Swapping residues in a nanobody designed against a lysozyme inhibitor domain

The target is a C-type lysozyme inhibitor domain-containing protein from Robbsia andropogonis: MRHGSNARDHHAAAKSLTVPQIQVWTQNTIRYQCDGRKSLTVHYSNAKNEQSFALLNVKDRDMLFVNVSAASGSKYVAGQYSWWTKGPQGTLRDDFAGDNGTDLLTNCKAQQ

The starting nanobody is: EVQLVESGGGLVQAGGSLRLSCVASGITFDRIMMAWYRQPPGNERDWVATILLSVPSYADSVKGRFTVSRDNAKNTLYLQMNSLEPEDTATYYCWDFNEDIWGQGTLVTVSS

Backbone model:
């Protein structure tokens, strides 16, 4: 057992989520530059079962977002958070903060 | 050197259909993101549809009528346009995220 001082000192290594039933056939990473000199890196994955995912960091936590139906653009959700894109632009929101949600990152533009 | 060439535009009556093509030349067609934009006469260029890896997304005004797709073997991005309306009249442009390049456009005119 490695030495550690975190809550997992109950001598179990953290396990990764593995879902072999879902075959991913395309993956890529897009970096975004947002307002306030902020940036966001999004790892997109598309599965053969027609699901799509976006892995990104929200408030210092890596969160797996799942694509859902949207009237315009592409919307990915994880808990109370949404990543909503229209072409090369996106907005990260906390949909449950305040009366109508709060933008966490705005005017995010995809970078080559 | 990558070049994008759109084709398939023309004059069509309202309710009709057209399929636009955008052929990429100069490199392998494994693009992260490609999009269609349109510029109506006297107006700014508007986002129409995007394909990110293999996931399409659409502007609200075209959702349900337009379908974006691509054929990597032919290095071609397509836009199938059904139930065309006079408001769809515009020059249609193909855009490639990887190279940040545009085609020269193909004119679509929808008559009432």
């Amino acid at each position: 057992m490695r030495h550690g001082s975190n809550a997992r000192d109950h001598h179990a290594a953290a396990k990764s989520l593995t879902v072999p039933q879902i075959q991913v056939w395309t993956q890529n990473t897009i970096r975004y530059q947002c307002d306030g000199r902020k940036s966001l890196t999004v790892h997109y994955s598309n599965a053969k079962n027609e699901q799509s995912f976006a892995l990104l960091n929200v408030k210092d936590r890596d969160m797996l977002f799942v694509n859902v139906s949207a009237a315009s653009g592409s919307k990915y959700v994880a808990g109370q958070y949404s990543w909503w894109t229209k072409g090369p632009q996106g907005t990260l929101r906390d949909d449950f903060a305040g009366d109508n949600g709060t933008d966490l990152l705005t005017n995010c533009k995809a970078q080559q | 050197e990558v070049q994008l060439v759109e084709s398939g535009g023309g004059l069509v009556q309202a309710g009709g259909s057209l399929r636009l093509s955008c052929v990429a030349s100069g490199i392998t067609f494994d693009r992260i993101m490609m999009a269609w934009y349109r510029q109506p006469p006297g107006n700014e260029r508007d986002w129409v549809a995007t394909i990110l890896l293999s996931v399409p997304s659409y502007a609200d005004s075209v959702k349900g009528r337009f379908t974006v797709s691509r054929d990597n073997a032919k290095n071609t991005l397509y836009l199938q346009m059904n139930s065309l309306e006079p408001e769809d009249t515009a020059t249609y442009y193909c855009w490639d995220f990887n190279e940040d390049i545009w085609g020269q456009g193909t004119l679509v005119t929808v008559s009432s």

The site spans several target strands and nearby loops. The nanobody's CDR2 loop lies across target Thr26, Tyr44 and Asn46 and reaches the loop at Gly73. CDR1 meets target Asn28 and Ile30, while CDR3 covers target Pro88 and the tail, Ala110 to Gln112.

Numbering runs sequentially along each chain, without an antibody scheme. All structures and effects here are computed, not measured in an experiment. Each trial makes swaps in the current lead, the best nanobody so far.

Trial 1 is Tyr58Arg + Asp100Asn, and predicted affinity falls. Arg58 keeps the main-chain hydrogen bond with target Gly73 and adds a bond to Ser72, while Asn100 settles against target Gln112. Elsewhere, though, binder Trp47 loses target Gly73 and binder Lys63 loses its bond to target Ala70. Such losses may outweigh the local gains.

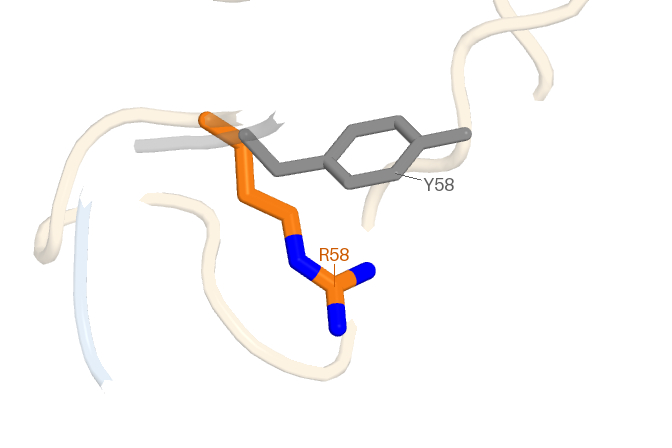
Tyr58Arg, with the old side chain gray and the new one orange; target residues, blue in close-ups, are too distant to appear here. These views use one predicted model apiece and draw its polar contacts as dashes; the text goes by what most predictions agree on, which may be fewer bonds.

Trial 2, Val55Arg + Tyr58Asp, comes out far behind in the prediction. The complex cannot be modelled reliably, so there are no new contacts to read. Val55 rests against target Asn46 in the current lead, and a long, charged arginine may not fit there.

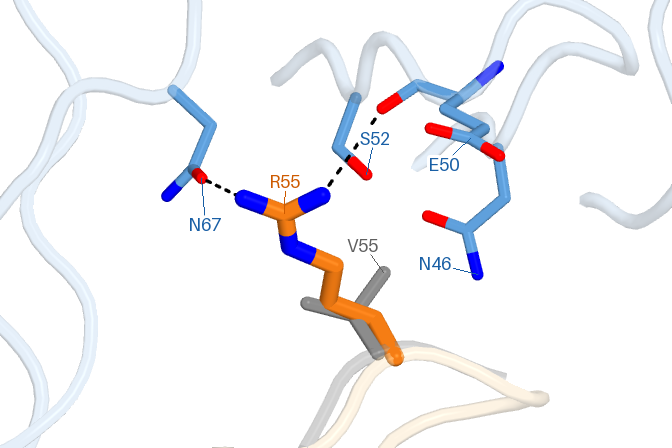
Val55Arg near target Asn46, Glu50, Ser52 and Asn67.

Trial 3, Val55Ala + Ser57Thr, is predicted to be very damaging, and no dependable binding arrangement emerges. Alanine offers target Asn46 less surface than valine, while threonine adds a branch where Ser57 lies against target Gly73 and Ser74. Either could be responsible.

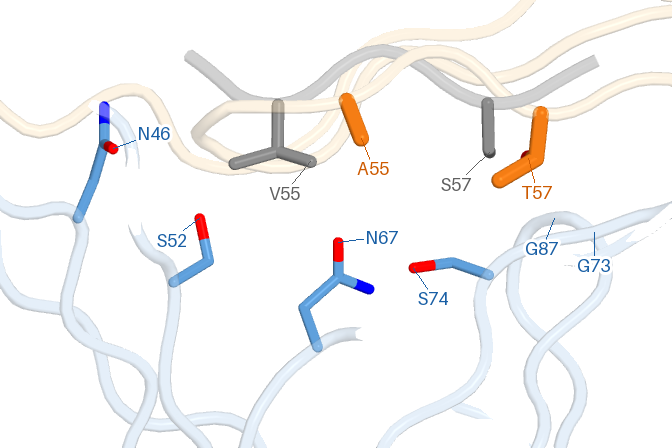
Val55Ala + Ser57Thr with target residues including Asn46, Gly73 and Ser74.

Trial 4 is Phe29Ser + Ser54Leu, and predicted affinity rises. Ser54 offered only a hydrogen bond to target Asn46. Leu54 bonds to it through the backbone and also nestles against target Trp25, Thr26 and Asn46. Burying leucine beside an aromatic ring is the likelier cause, since position 29 has no lasting target contact before or after, but the swaps are not tested separately. Both enter the current lead.

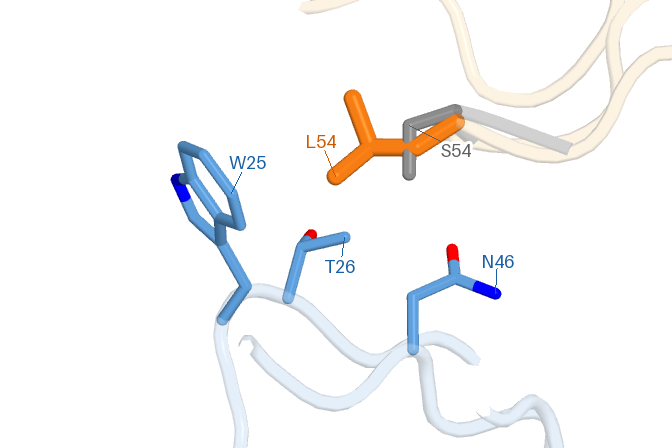
Ser54Leu beside target Trp25, Thr26 and Asn46.

In trial 5, Leu52Ile + Asp100Gly, predicted affinity is much lower. Ile52 keeps target Tyr44 and adds Ile30, and position 100 still only grazes target Gln112. Although the framework gains hydrogen bonds, binder Trp47, Leu53 and Leu54 lose some packing. Isoleucine branches closer to the backbone than leucine, which may disturb CDR2.

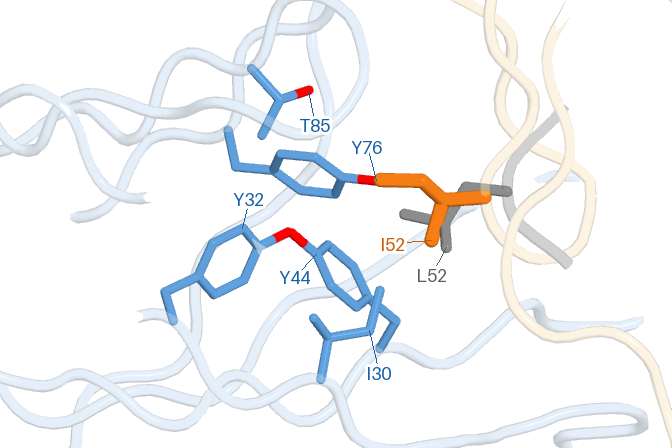
Leu52Ile with target residues including Ile30, Tyr44 and Tyr76.

Trial 6, Tyr58Asp + Asp100Gly, comes out behind in the prediction. Asp58 preserves the main-chain bond with target Gly73, and Gly100 stays at the fringe. Binder Lys63 trades its hydrogen bond to target Ala70 for contact with Ala71. These small shifts do not clearly explain the result.

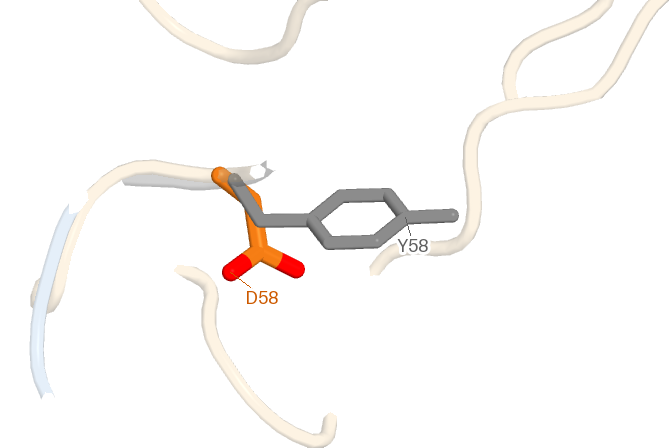
Tyr58Asp, with no target residue near enough to draw.

With Ser57His + Ala59Gln in trial 7, predicted affinity falls sharply, and the nanobody's placement becomes uncertain. Both swaps enlarge small residues facing the target's Ser72 to Ser74 stretch, so crowding is a plausible cause.

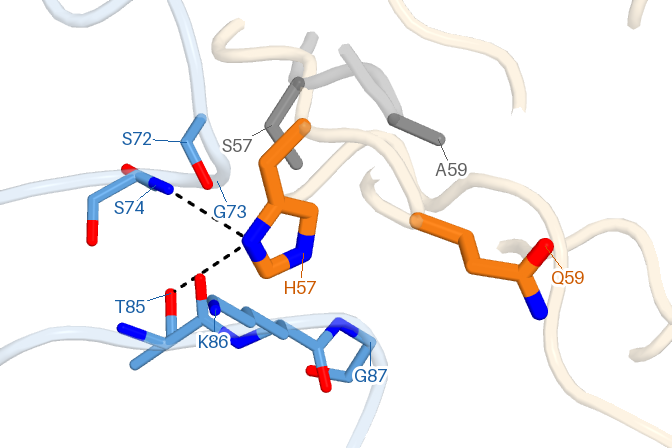
Ser57His + Ala59Gln near target Ser72 to Ser74 and Thr85 to Gly87.

Trial 8, Phe97Asn + Asp100Met, is predicted to be severely damaging. It yields no trustworthy complex. In the current lead, Phe97 spreads its ring along target Ala110, Gln111 and Gln112, and a small polar asparagine probably cannot cover that surface.

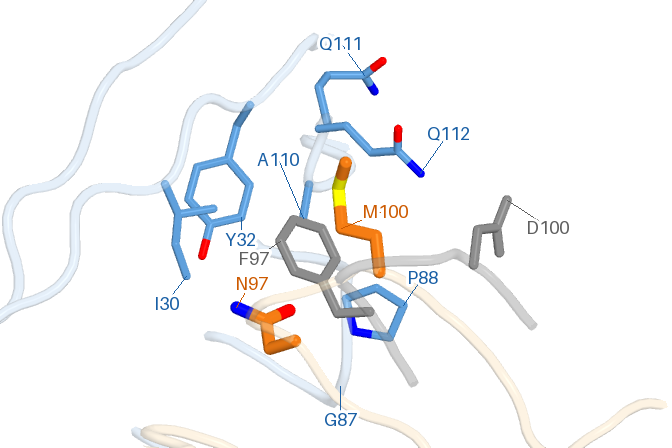
Phe97Asn + Asp100Met with target residues including Pro88 and Ala110 to Gln112.

Trial 9, Val55Thr + Tyr58Arg, comes out ahead in the prediction. Val55 by now only brushes the target, whereas Thr55, similar in shape but carrying a hydroxyl, hydrogen-bonds to target Asn46 and Ser52. Arg58 keeps the main-chain bond with target Gly73. The new polar bonds suggest that threonine helps, though arginine may contribute. Both swaps join the current lead.

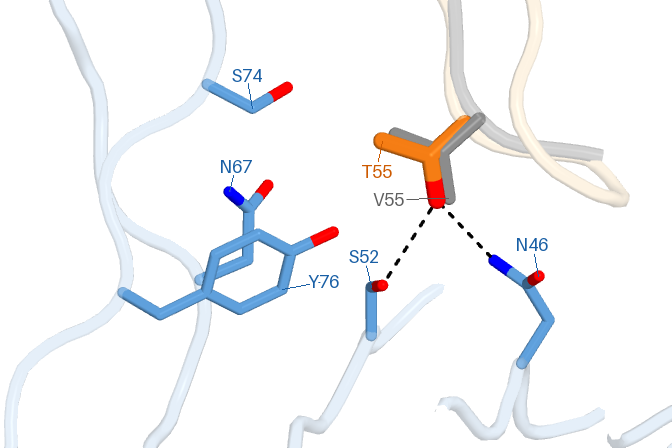
Val55Thr among target Asn46, Ser52, Asn67, Ser74 and Tyr76.

For trial 10, Ile32Gln + Phe97Tyr, predicted affinity is far lower, with no convincing fit to the target. Ile32 lay against target Asn28 and Ile30, and Phe97 against the tail. Both swaps add polarity to hydrophobic contacts, which may make them costlier to bury.

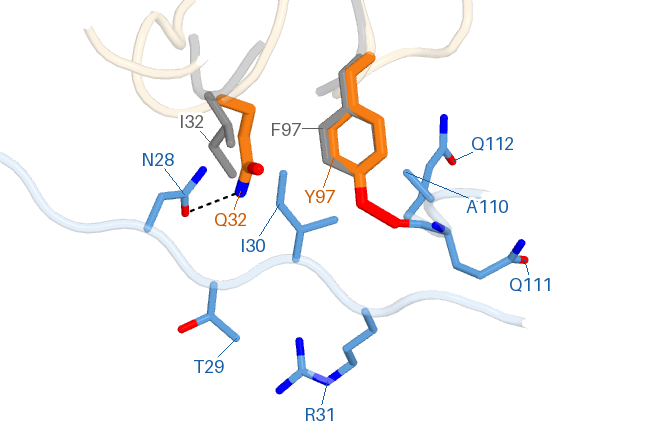
Ile32Gln + Phe97Tyr near target Asn28 to Arg31 and Ala110 to Gln112.

Trial 11 is Leu54Gly + Arg58Gln, and predicted affinity falls. Gln58 retains the bond with target Gly73, but Gly54 has no side chain to reach target Trp25 and Thr26. Binder Leu52 and Leu53 gain backbone hydrogen bonds to target Asn46, apparently too little to replace the lost packing.

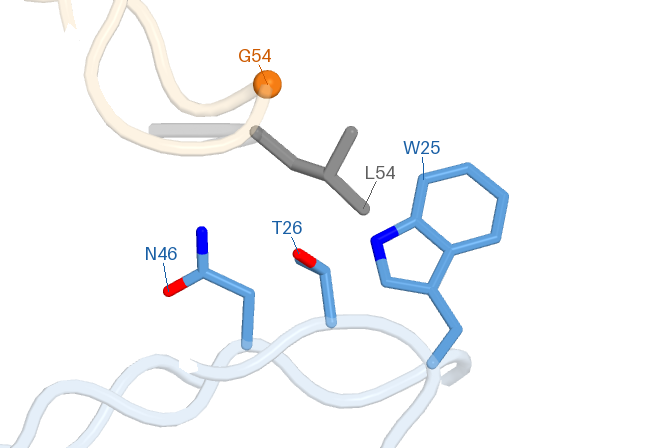
Leu54Gly beside target Trp25, Thr26 and Asn46.

Trial 12, Ile32Thr + Leu54Tyr, is predicted to be damaging. Thr32 keeps its neighbours and adds a hydrogen bond to target Asn28. Tyr54 still meets target Trp25 and Thr26 but loses both contact and bond with Asn46. The ring may fit less well than leucine, or threonine may cover target Ile30 less effectively.

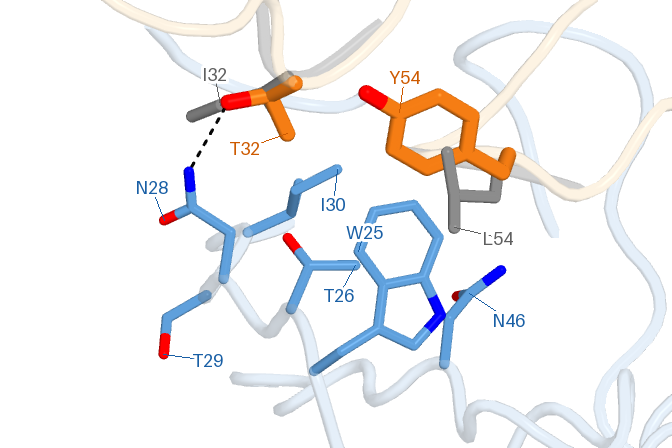
Ile32Thr + Leu54Tyr with target residues including Trp25, Asn28, Ile30 and Asn46.

Trial 13, Leu52Phe + Ser57Asn, ends up far behind in the prediction. Phe52 adds contact with target Ile30, and Asn57 hydrogen-bonds to target Ser74. However, binder Ile32 loses target Ile30, and binder Leu53 loses target Gln27 and Tyr44. The larger side chains seem to gain at their neighbours' expense.

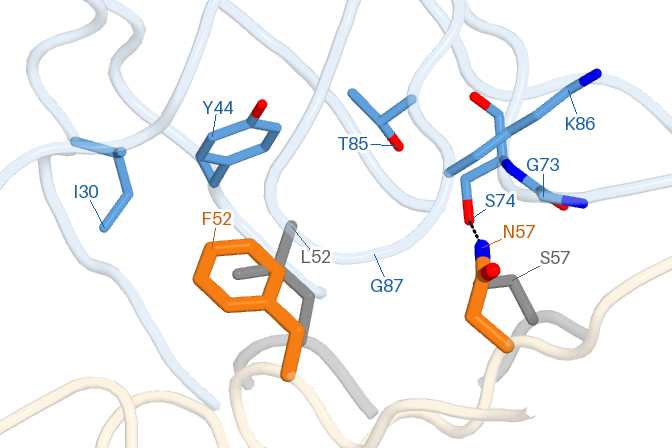
Leu52Phe + Ser57Asn with target residues including Ile30, Tyr44, Gly73 and Ser74.

In trial 14, Ser57Pro + Arg58Thr, predicted affinity falls steeply, and the binding geometry is unresolved. Proline restricts the backbone right beside the main-chain bond to target Gly73 and could distort that pairing.

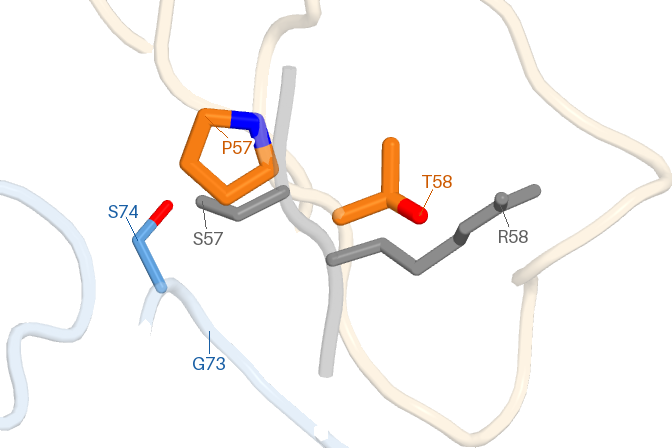
Ser57Pro + Arg58Thr beside target Gly73 and Ser74.

Trial 15, Leu54Arg + Phe97Ser, gives a much lower predicted affinity. Arg54 reproduces leucine's contacts, presumably using its hydrocarbon stem. Ser97 lets go of the target's tail, including the backbone bond to Gln112. That points to the missing ring, although a cost from arginine's charge cannot be excluded.

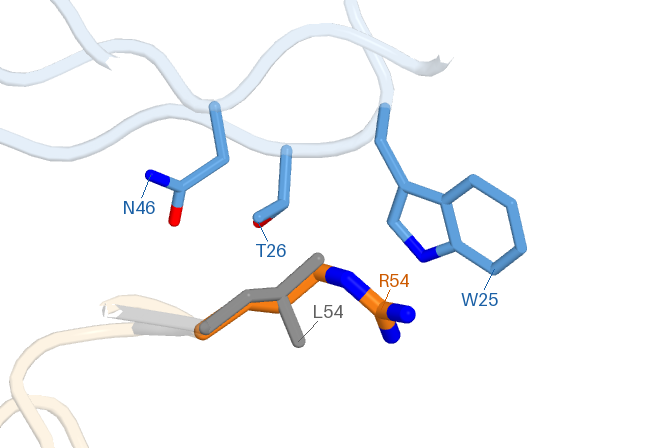
Leu54Arg beside target Trp25, Thr26 and Asn46.

Trial 16, Leu53Tyr + Ser57Glu, is predicted to be highly damaging and leaves no reliable structure to inspect. Leu53 sat among target Thr26, Gln27, Asn28 and Tyr44, where tyrosine may be too large. Glutamate meanwhile brings bulk and charge next to target Gly73.

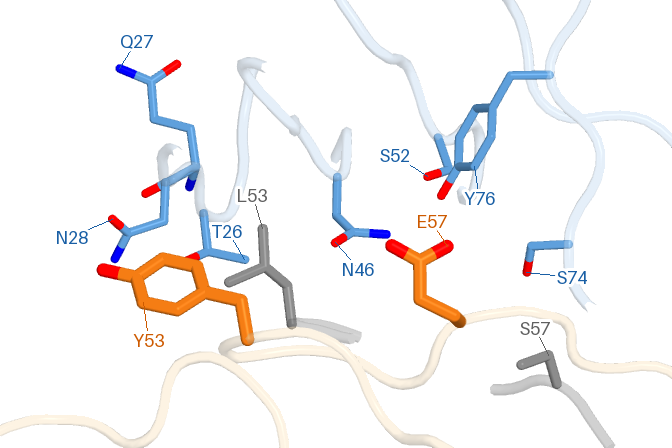
Leu53Tyr + Ser57Glu laid onto the earlier design's pose, with target residues including Thr26, Gln27, Asn28 and Ser74.

The best design overall comes from trial 9 and carries Phe29Ser + Ser54Leu + Val55Thr + Tyr58Arg. Its interface is modelled with confidence, and its predicted affinity is far higher than the starting nanobody's.

Its sequence is: EVQLVESGGGLVQAGGSLRLSCVASGITSDRIMMAWYRQPPGNERDWVATILLLTPSRADSVKGRFTVSRDNAKNTLYLQMNSLEPEDTATYYCWDFNEDIWGQGTLVTVSS

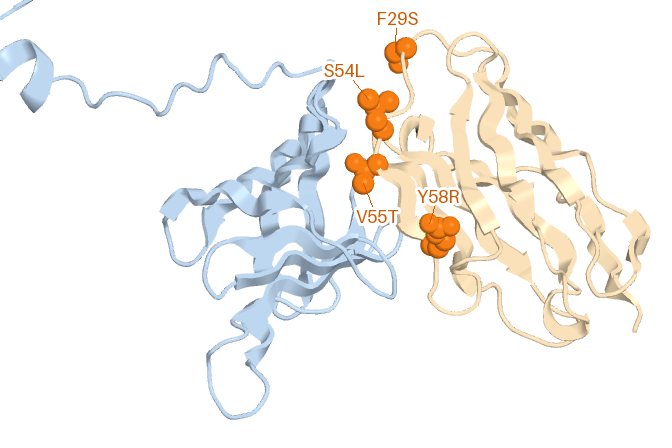
The final complex, with the target pale blue, the nanobody pale orange and the changed side chains as orange spheres.

What does this target want from a binder? Because the swaps come in pairs, preferences at single positions are inferences. The predictions favor a hydrophobic run of leucines at binder positions 52, 53 and 54, covering the target's strands from Tyr44 to Trp25. Beside them, they favor a small hydrogen-bonding residue at 55, with threonine reaching target Asn46 and Ser52. They also favor keeping binder Ile32 against target Ile30 and binder Phe97 along the tail.

At the target's Gly73 loop, the predictions favor serine at binder position 57: every variant that replaces it comes out far behind. Position 58 bonds through its backbone, which several side chains allow. The changes to avoid are extra bulk or branching at 52, 53 and 57, polar replacements at 32 and 97, and stripping the side chain from 54. A new contact is not enough to raise predicted affinity when the packing around it gives way.